Single changes in a nanobody against a bacterial DUF4268 domain-containing protein

The nanobody covers a surface of a bacterial DUF4268 domain-containing protein that runs from a strand through a short loop into a helix, bordered by a loop from near the target's N-terminus. Acidic side chains are interspersed there with hydrophobic ones. All structures and outcomes described here are computed, not measured.

Target sequence: MGIHQPSPSQASRRPRSRASSTSSSAPALPKLDPSTFLRGVIRRVDEGIPADFPAFHSTAHSYMAQMWSGNKQLHYEAWLRERLAVIEVGLHFEADALTNARLLAAFQARDRAIRRTLGAEVRIESWDKGWARVWEPVELAELDRDFLELIGARVAAYVEALEPVLRAEVPSDVAWTEPRRRR

Starting nanobody sequence: EVQVVESGGGLVQPGGSLRLSCAASGFTFNIYMGMLGWYRQAPGNQHERVAIILRTGSTYYPDSVKGRFTISRDNAKNTGYLQMNSLKSEDTAVYYCATLVISRGSGGKKYWGQGTQVTVSS

Co-folded model of the target and the binder:
């Protein structure tokens, strides 16, 4: 199910008489198509993480953005789920079953610390196909630069909080290609 | 139902200060606010976002106002603030407050105030 590309909405900005108007839509910010939005989220994440973090690899699809450092199967994701009216944000463990189980256990052992940092809405759980993730759903809003900032800041918070744990806990027998340093 | 109202605009000389307020009603900040932002529009220009504060307290500013403008909020009063210091003639605009209200099951919605004029002139 794809998102229909919204037309940019420009509400007329003018004072209204007491008798007739509400102005919840004025002024309007330009709406972004999903691909532009998700590429913007990737950029905002890269700008928002500490300078000593590695240069992340990334890819953006029509409704999903992924970022990873050493292993694409162990990636951060923003996933537009329009039918569910959410965007899902999280760190996904989509490797082999043993690797996923070991990482899930390691992250579950840190449940209180992770929830203290990222909030009580974070879930640390197994899911589909023997995968696991540390994630939350965020209520979907119009895809404008404000919502982009909100989502980008949230993914950056996941990267900052979870990447050190991931790098400490990834087993030595799991493939890991060290990315370039950031400037 | 949900409403935001700006106040605190006015005429000020270059180098002066103003504090804008954004009073919100119809929802509770610490539960439903995803973000609160301040925006401005001068005649003939597009809207410019000058400050955002997220529910977490994180703030962001464009270079044009960084170091001069400070966004804050008081959850108990359901009110956001924009402290504007070292004002320049280029800051002359109508200033708007907006809040992105996140409600479960219906998605997020942004609510805008009517605007307050800020004029910086010698």
């Amino acid at each position: 199910m794809g998102i229909h590309q919204p037309s940019p909405s420009q509400a007329s900005r003018r004072p209204r008489s007491r008798a007739s108007s509400t102005s919840s839509s004025a002024p309007a910010l330009p709406k972004l198509d999903p691909s532009t939005f998700l590429r913007g989220v990737i950029r905002r994440v890269d700008e928002g993480i500490p300078a000593d973090f590695p240069a992340f690899h990334s890819t953006a699809h029509s409704y999903m953005a992924q970022m990873w450092s050493g292993n694409k199967q162990l990636h951060y994701e923003a996933w537009l789920r329009e039918r569910l009216a959410v965007i899902e944000v999280g760190l996904h463990f989509e490797a082999d079953a043993l690797t996923n189980a070991r990482l899930l256990a390691a992250f579950q052992a840190r449940d209180r610390a992770i929830r203290r940092t990222l909030g009580a809405e974070v879930r640390i759980e197994s899911w589909d196909k023997g995968w696991a993730r540390v994630w939350e759903p965020v209520e979907l809003a119009e895809l404008d630069r404000d919502f982009l900032e909100l989502i980008g800041a949230r993914v950056a918070a996941y990267v900052e909080a979870l990447e050190p744990v991931l790098r400490a806990e990834v087993p030595s027998d799991v493939a890991w290609t060290e990315p370039r340093r950031r400037r | 139902e949900v409403q935001v109202v700006e106040s605190g605009g006015g005429l000020v000389q270059p180098g002066g200060s103003l504090r804008l307020s954004c009073a919100a009603s119809g929802f509770t900040f610490n539960i439903y606010m995803g973000m609160l932002g301040w925006y401005r529009q001068a005649p003939g220009n597009q809207h410019e976002r000058v400050a955002i504060i997220l529910r977490t307290g994180s703030t962001y500013y464009p270079d044009s106002v960084k170091g001069r403008f400070t966004i804050s909020r008081d959850n108990a009063k359901n009110t956001g603030y924009l402290q504007m210091n070292s004002l320049k003639s280029e800051d002359t605009a109508v200033y708007y407050c907006a809040t992105l209200v996140i409600s479960r099951g219906s998605g997020g919605k942004k609510y805008w105030g009517q605007g307050t004029q800020v004029t910086v002139s010698s």

Numbering is sequential along each chain and follows no antibody scheme. In the starting model, the binder's CDR3 lies along target residues E139 to D146, CDR1 and CDR2 meet the helix, and the framework reaches both the helix and the loop around target P27. Each mutant makes one change in the binder and is compared with the best design so far.

Mutant 1. G108V replaces a CDR3 glycine whose backbone hydrogen-bonds to the backbone of target L140. With G108V in place, predicted binding falls, and the starting design is kept. The mutant cannot be placed reliably on the target. Such a close approach of two backbones probably depends on glycine's small size and conformational freedom.

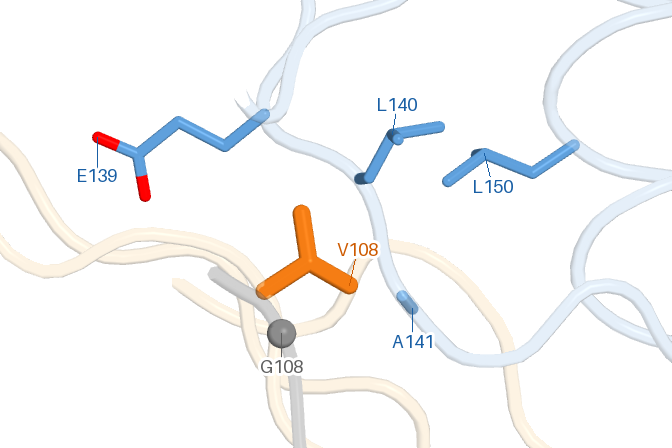
G108V is shown with target E139, L140, A141 and L150, with the old side chain in gray, the new one in orange and target residues in blue. In every panel, a dashed line is a polar contact in that particular model; the text follows the consensus of the predictions, so the two can differ.

Mutant 2. M35L alters a CDR1 residue that rests against target D146 and L150. Applied to this binder, M35L is predicted to be beneficial for binding, and it is carried forward. The binder shifts, and leucine keeps only the D146 contact. The contacts do not explain the gain, though a shorter, less flexible side chain may settle more easily against the helix.

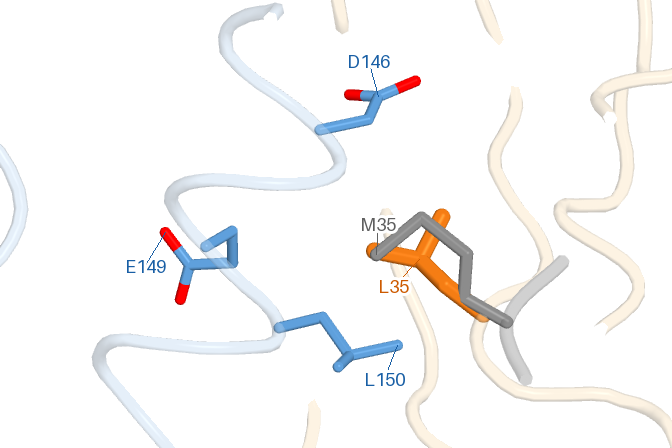
M35L is shown with target D146, E149 and L150.

Mutant 3. L35I exchanges that leucine, which lies against target D146, for its isomer. In this model, L35I appears to leave the binder much worse at binding, so leucine stays. The binder moves, and isoleucine contacts target L150 instead. Since size and hydrophobicity are nearly unchanged, branching next to the backbone is the likely problem.

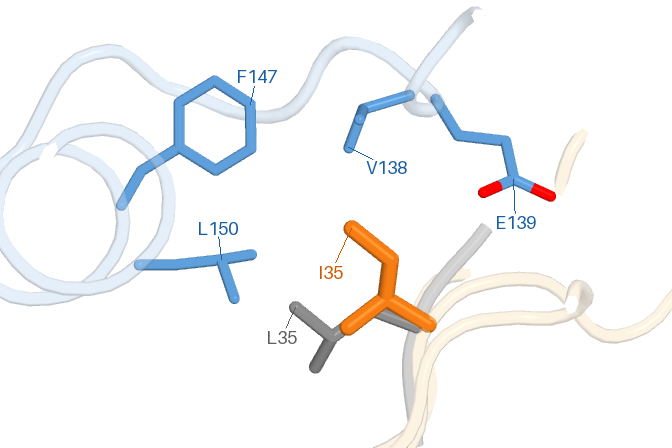
L35I is shown with target V138, E139, F147 and L150, with the old binder laid onto the new pose.

Mutant 4. L35D puts a carboxylate in place of the same leucine beside target D146. For the modelled complex, this is a strongly affinity-reducing change, and it is dropped. No dependable binding arrangement emerges. Aspartate presumably gives up nonpolar packing while being repelled by target D146 and E149.

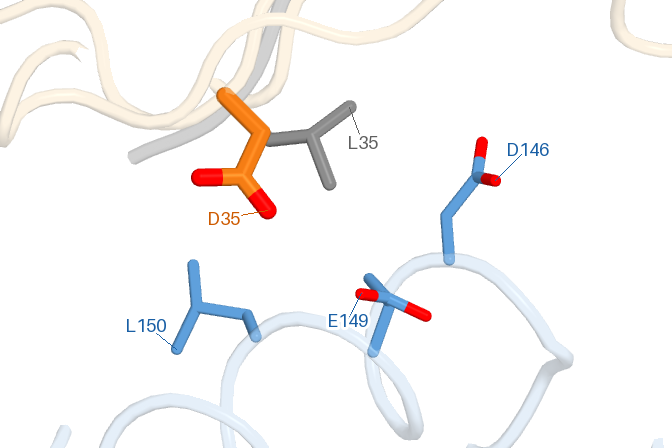
L35D is shown with target D146, E149 and L150, with the mutant laid onto the earlier design's pose.

Mutant 5. I102S replaces a CDR3 isoleucine that leans on target E139. The mutant loses predicted affinity, and isoleucine is retained. In a shifted pose, serine still contacts E139 and also hydrogen-bonds to it, as does the backbone of binder S103. These new bonds must compete with water and may not repay the loss of isoleucine's nonpolar bulk.

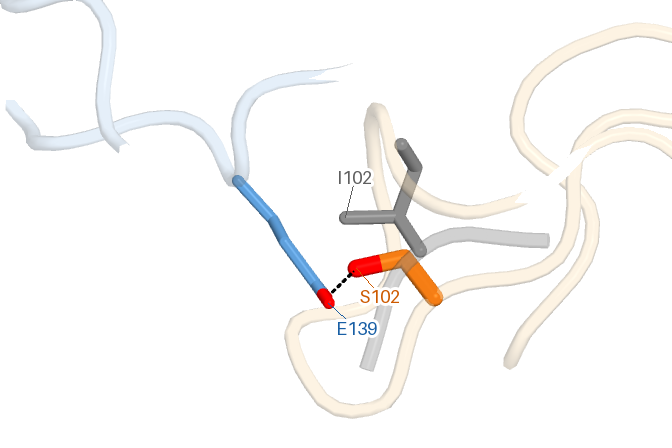
I102S is shown with target E139.

Mutant 6. S103R lengthens a CDR3 residue that only grazes target E139. Due to S103R, the modelled interaction is reinforced, and the best design so far now carries M35L and S103R. Arginine likewise makes little contact with E139, but the binder shifts and its framework R49 gains a hydrogen bond to the backbone of target R145. That bond may contribute, as may longer-range attraction between the added positive charge and the acidic surface.

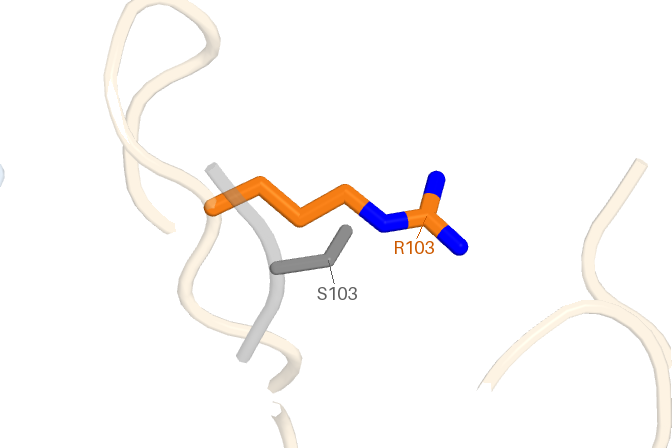
S103R is shown, with no target residue close enough to be drawn.

Mutant 7. F29S removes a CDR1 aromatic ring that has no consistent contact with the target. With F29S in place, predicted binding falls sharply, so phenylalanine stays. The mutant's position on the target becomes uncertain. Interface contacts cannot account for this, but a phenylalanine here commonly anchors CDR1 to the nanobody core, and its loss may unsettle the loop.

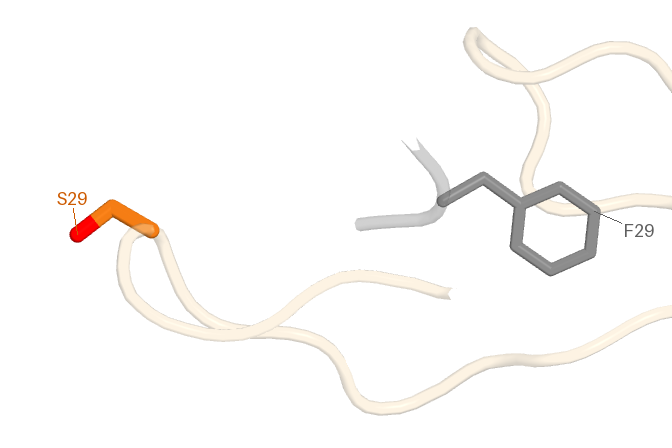
F29S is shown with the mutant laid onto the earlier design's pose and no target residue near enough to draw.

Mutant 8. K110R alters a CDR3 lysine that forms salt bridges with target D144 and D146 and lies against the latter. The change is predicted to be detrimental to binding and is not kept. Arginine makes the same contacts in a shifted pose, so they offer no clear explanation. Its broader charged group may fit less well between the two aspartates.

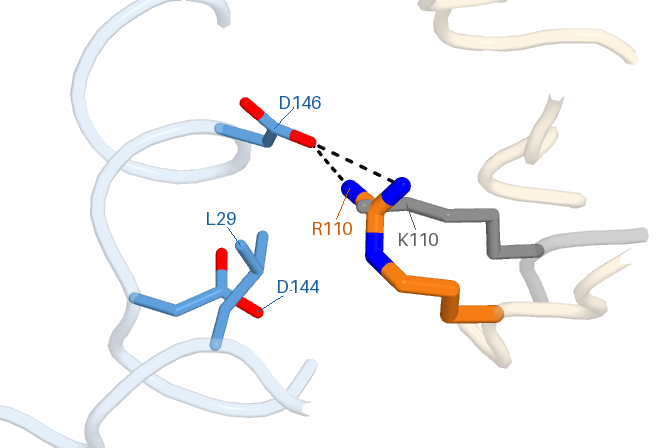
K110R is shown with target L29, D144 and D146.

Mutant 9. L54Y enlarges a CDR2 residue in marginal contact with target E149 and A153. In this model, L54Y appears to leave the binder worse at binding, and leucine remains. Tyrosine presses against target E149 and L150, and the binder moves. Binder R49 now rests against target R145 but loses its hydrogen bond to that backbone and its salt bridge with E149, while binder I52 also loses contact with E149. The ring seems to win its contacts at its neighbours' expense.

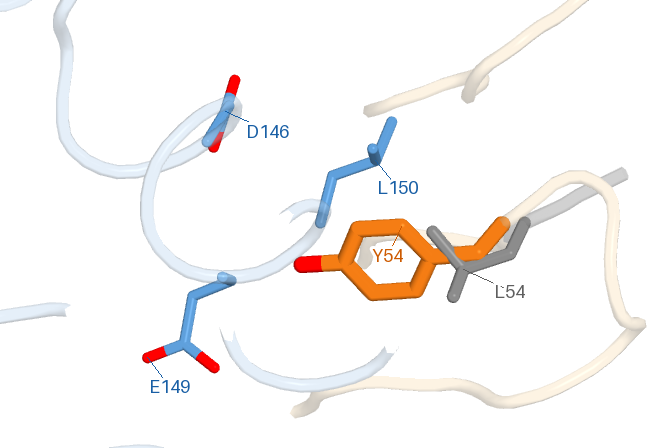
L54Y is shown with target D146, E149 and L150, with the old binder laid onto the new pose.

Mutant 10. R104D reverses the charge of a CDR3 residue that brushes target E139. In the computed complex, this is an affinity-reducing change, and it is discarded. Aspartate sits near the like-charged E139. As the pose shifts, binder R103 gains a backbone hydrogen bond to E139, but binder I102 loses its packing there. Repulsion probably disturbs this part of the loop.

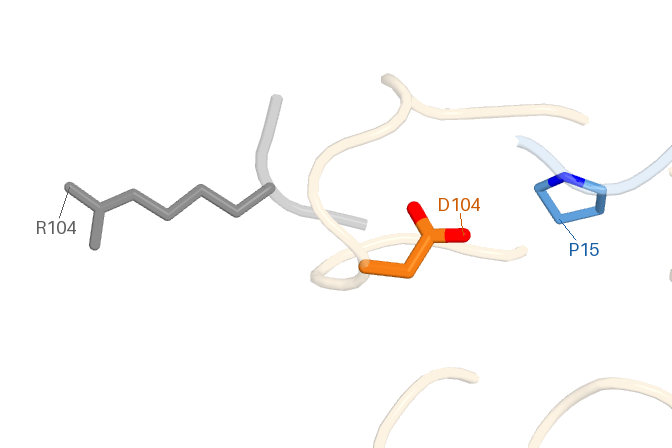
R104D is shown with target P15, with the old binder laid onto the new pose.

Mutant 11. Y60Q replaces a CDR2 tyrosine that hydrogen-bonds to target R44 and lies against both R44 and E149. The mutant gains predicted affinity, and Y60Q joins M35L and S103R in the best design so far. Glutamine leaves R44 and hydrogen-bonds to E149, while the binder shifts and its R49 loses the salt bridge to E149. A smaller polar side chain apparently suits this spot well enough to outweigh those losses.

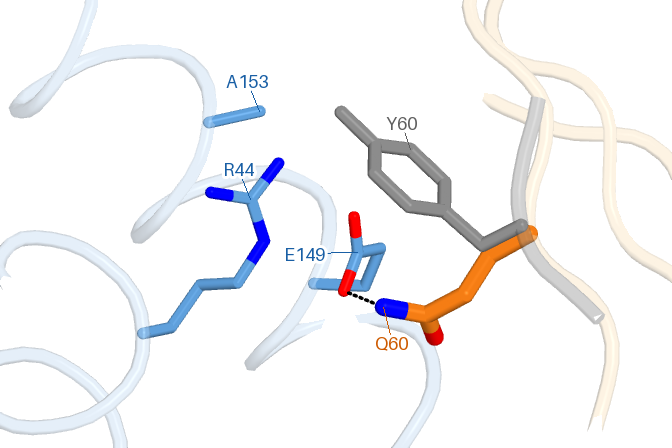
Y60Q is shown with target R44, E149 and A153.

Mutant 12. Y111L changes a CDR3 tyrosine that only skims target T22. Due to Y111L, the predicted interaction is undermined, so tyrosine is kept. Leucine has no lasting contact with the target, although binder L35 picks up one with target E149. The contacts leave the loss largely unexplained, and the ring may help support the base of CDR3.

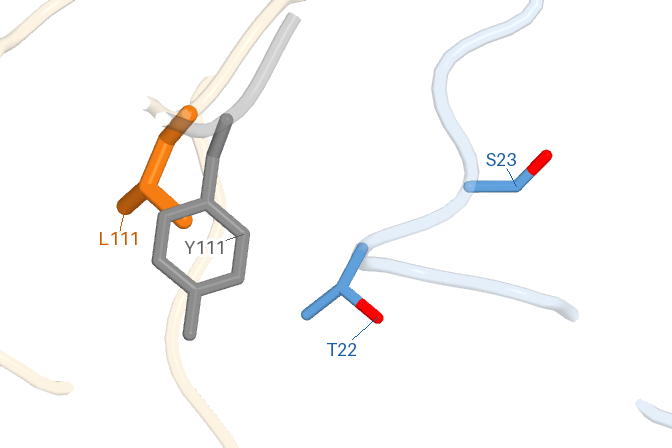
Y111L is shown with target T22 and S23.

Mutant 13. L100G removes a CDR3 side chain that, in the best design so far, sits against target F147. With L100G in place, computed binding falls steeply, and the change is rejected. The model finds no reliable placement for the mutant. Glycine probably leaves a gap at a hydrophobic contact and loosens the start of the loop.

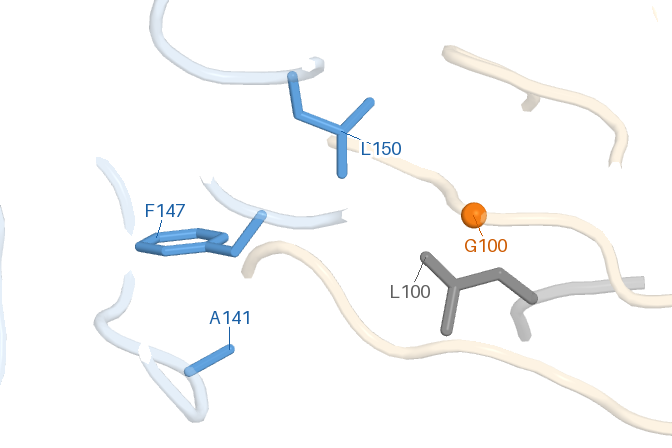
L100G is shown with target A141, F147 and L150.

Mutant 14. K110W substitutes a large, uncharged ring for the lysine that bridges target D144 and D146. Applied to this binder, K110W is predicted to be highly detrimental to binding, and lysine stays. The complex is no longer well defined. Tryptophan cannot form either salt bridge and probably crowds a site where even arginine is disfavored.

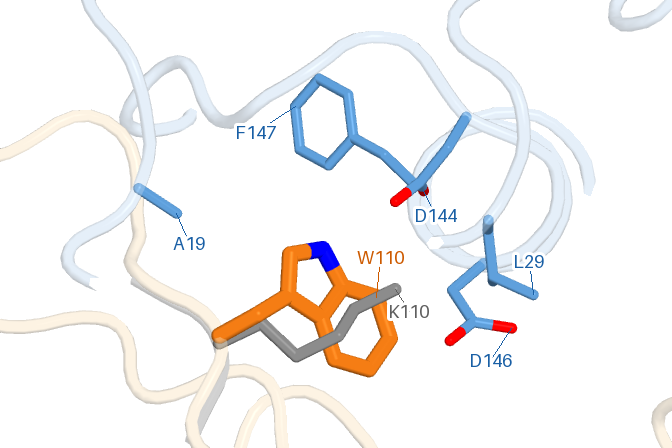
K110W is shown with target A19, L29, D144, D146 and F147, with the mutant laid onto the earlier design's pose.

Mutant 15. L54V shortens the CDR2 leucine, now in light contact with target E149, L150 and A153. In this model, L54V appears to leave the binder far worse at binding, and it is not adopted. In a shifted pose, valine lies against E149 and L150, and binder I52 and L100 gain contacts with target D146 and A141, respectively. These additions do not explain the loss. As with tyrosine, closer contact here may reflect a less favorable seating of the whole binder.

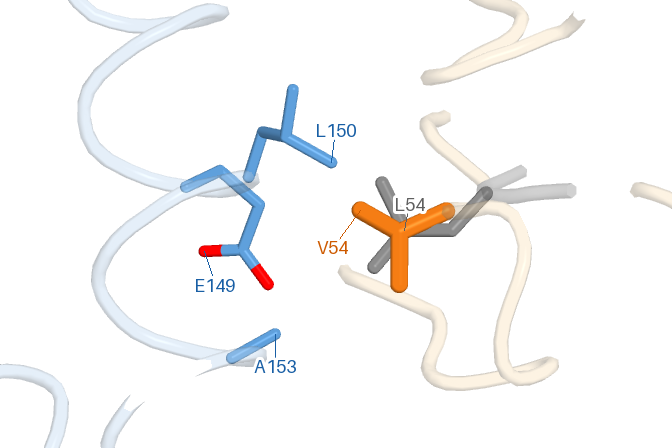
L54V is shown with target E149, L150 and A153.

Mutant 16. R103P replaces the CDR3 arginine that lightly touches target E139. For the modelled complex, this is an affinity-reducing change, so arginine is retained. The pose shifts, and proline's contact with E139 is similarly faint. Losing the positive charge is a plausible cause, consistent with arginine's advantage over serine, and proline may also constrain the loop.

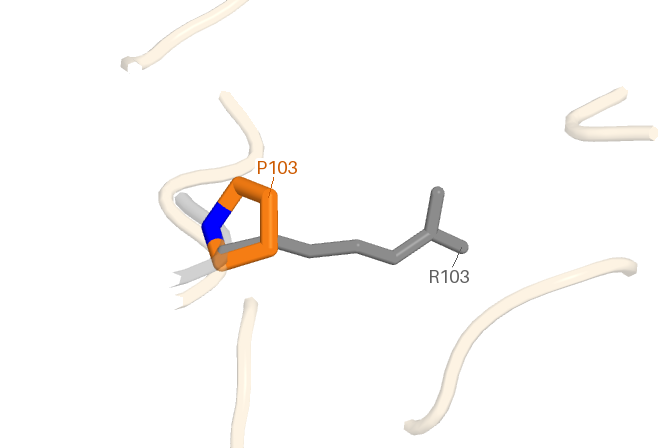
R103P is shown, with no target residue close enough to be drawn.

The best design overall is mutant 11, which combines M35L, S103R and Y60Q. It is predicted to bind far better than the starting design, and its interface is modelled with confidence.

Final nanobody sequence: EVQVVESGGGLVQPGGSLRLSCAASGFTFNIYMGLLGWYRQAPGNQHERVAIILRTGSTQYPDSVKGRFTISRDNAKNTGYLQMNSLKSEDTAVYYCATLVIRRGSGGKKYWGQGTQVTVSS

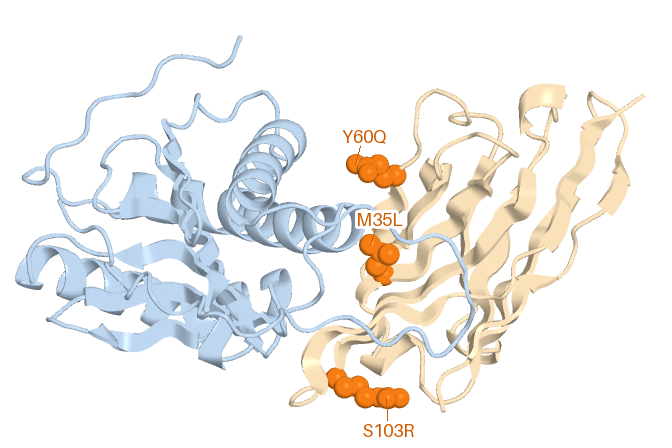
The whole final complex is shown with the target in pale blue, the binder in pale orange and the side chains that differ from the start as orange spheres.

Against this target, the predictions favor a binder that meets the acidic side chains with positive charge, hydrogen bonds and well-shaped nonpolar groups. Target D146 is central, receiving salt bridges from binder K110 and R49, a hydrogen bond from Y39 and packing from L35. Lysine, which also reaches target D144, is preferred at binder position 110, and leucine at 35. Binder L100 supplies hydrophobic contact with target F147, while I102 and the backbones of G105, G107 and G108 hold target E139 and L140. Glutamine at binder position 60 serves target E149 alongside binder I52, and arginines are favored at 103 and 104 despite little direct contact. Framework H47, Y96 and W112 cover target P27, although no mutant tests them.

The predictions disfavor acidic residues at binder positions 35 and 104, branching next to the backbone at 35, 54 and 108, larger side chains at 54 and 110, and proline at 103. They also argue against trimming L100 or I102, or removing the rings of F29 and Y111, which may shape the loops. Added contacts alone are a poor guide, since several mutants gain them and still lose predicted affinity.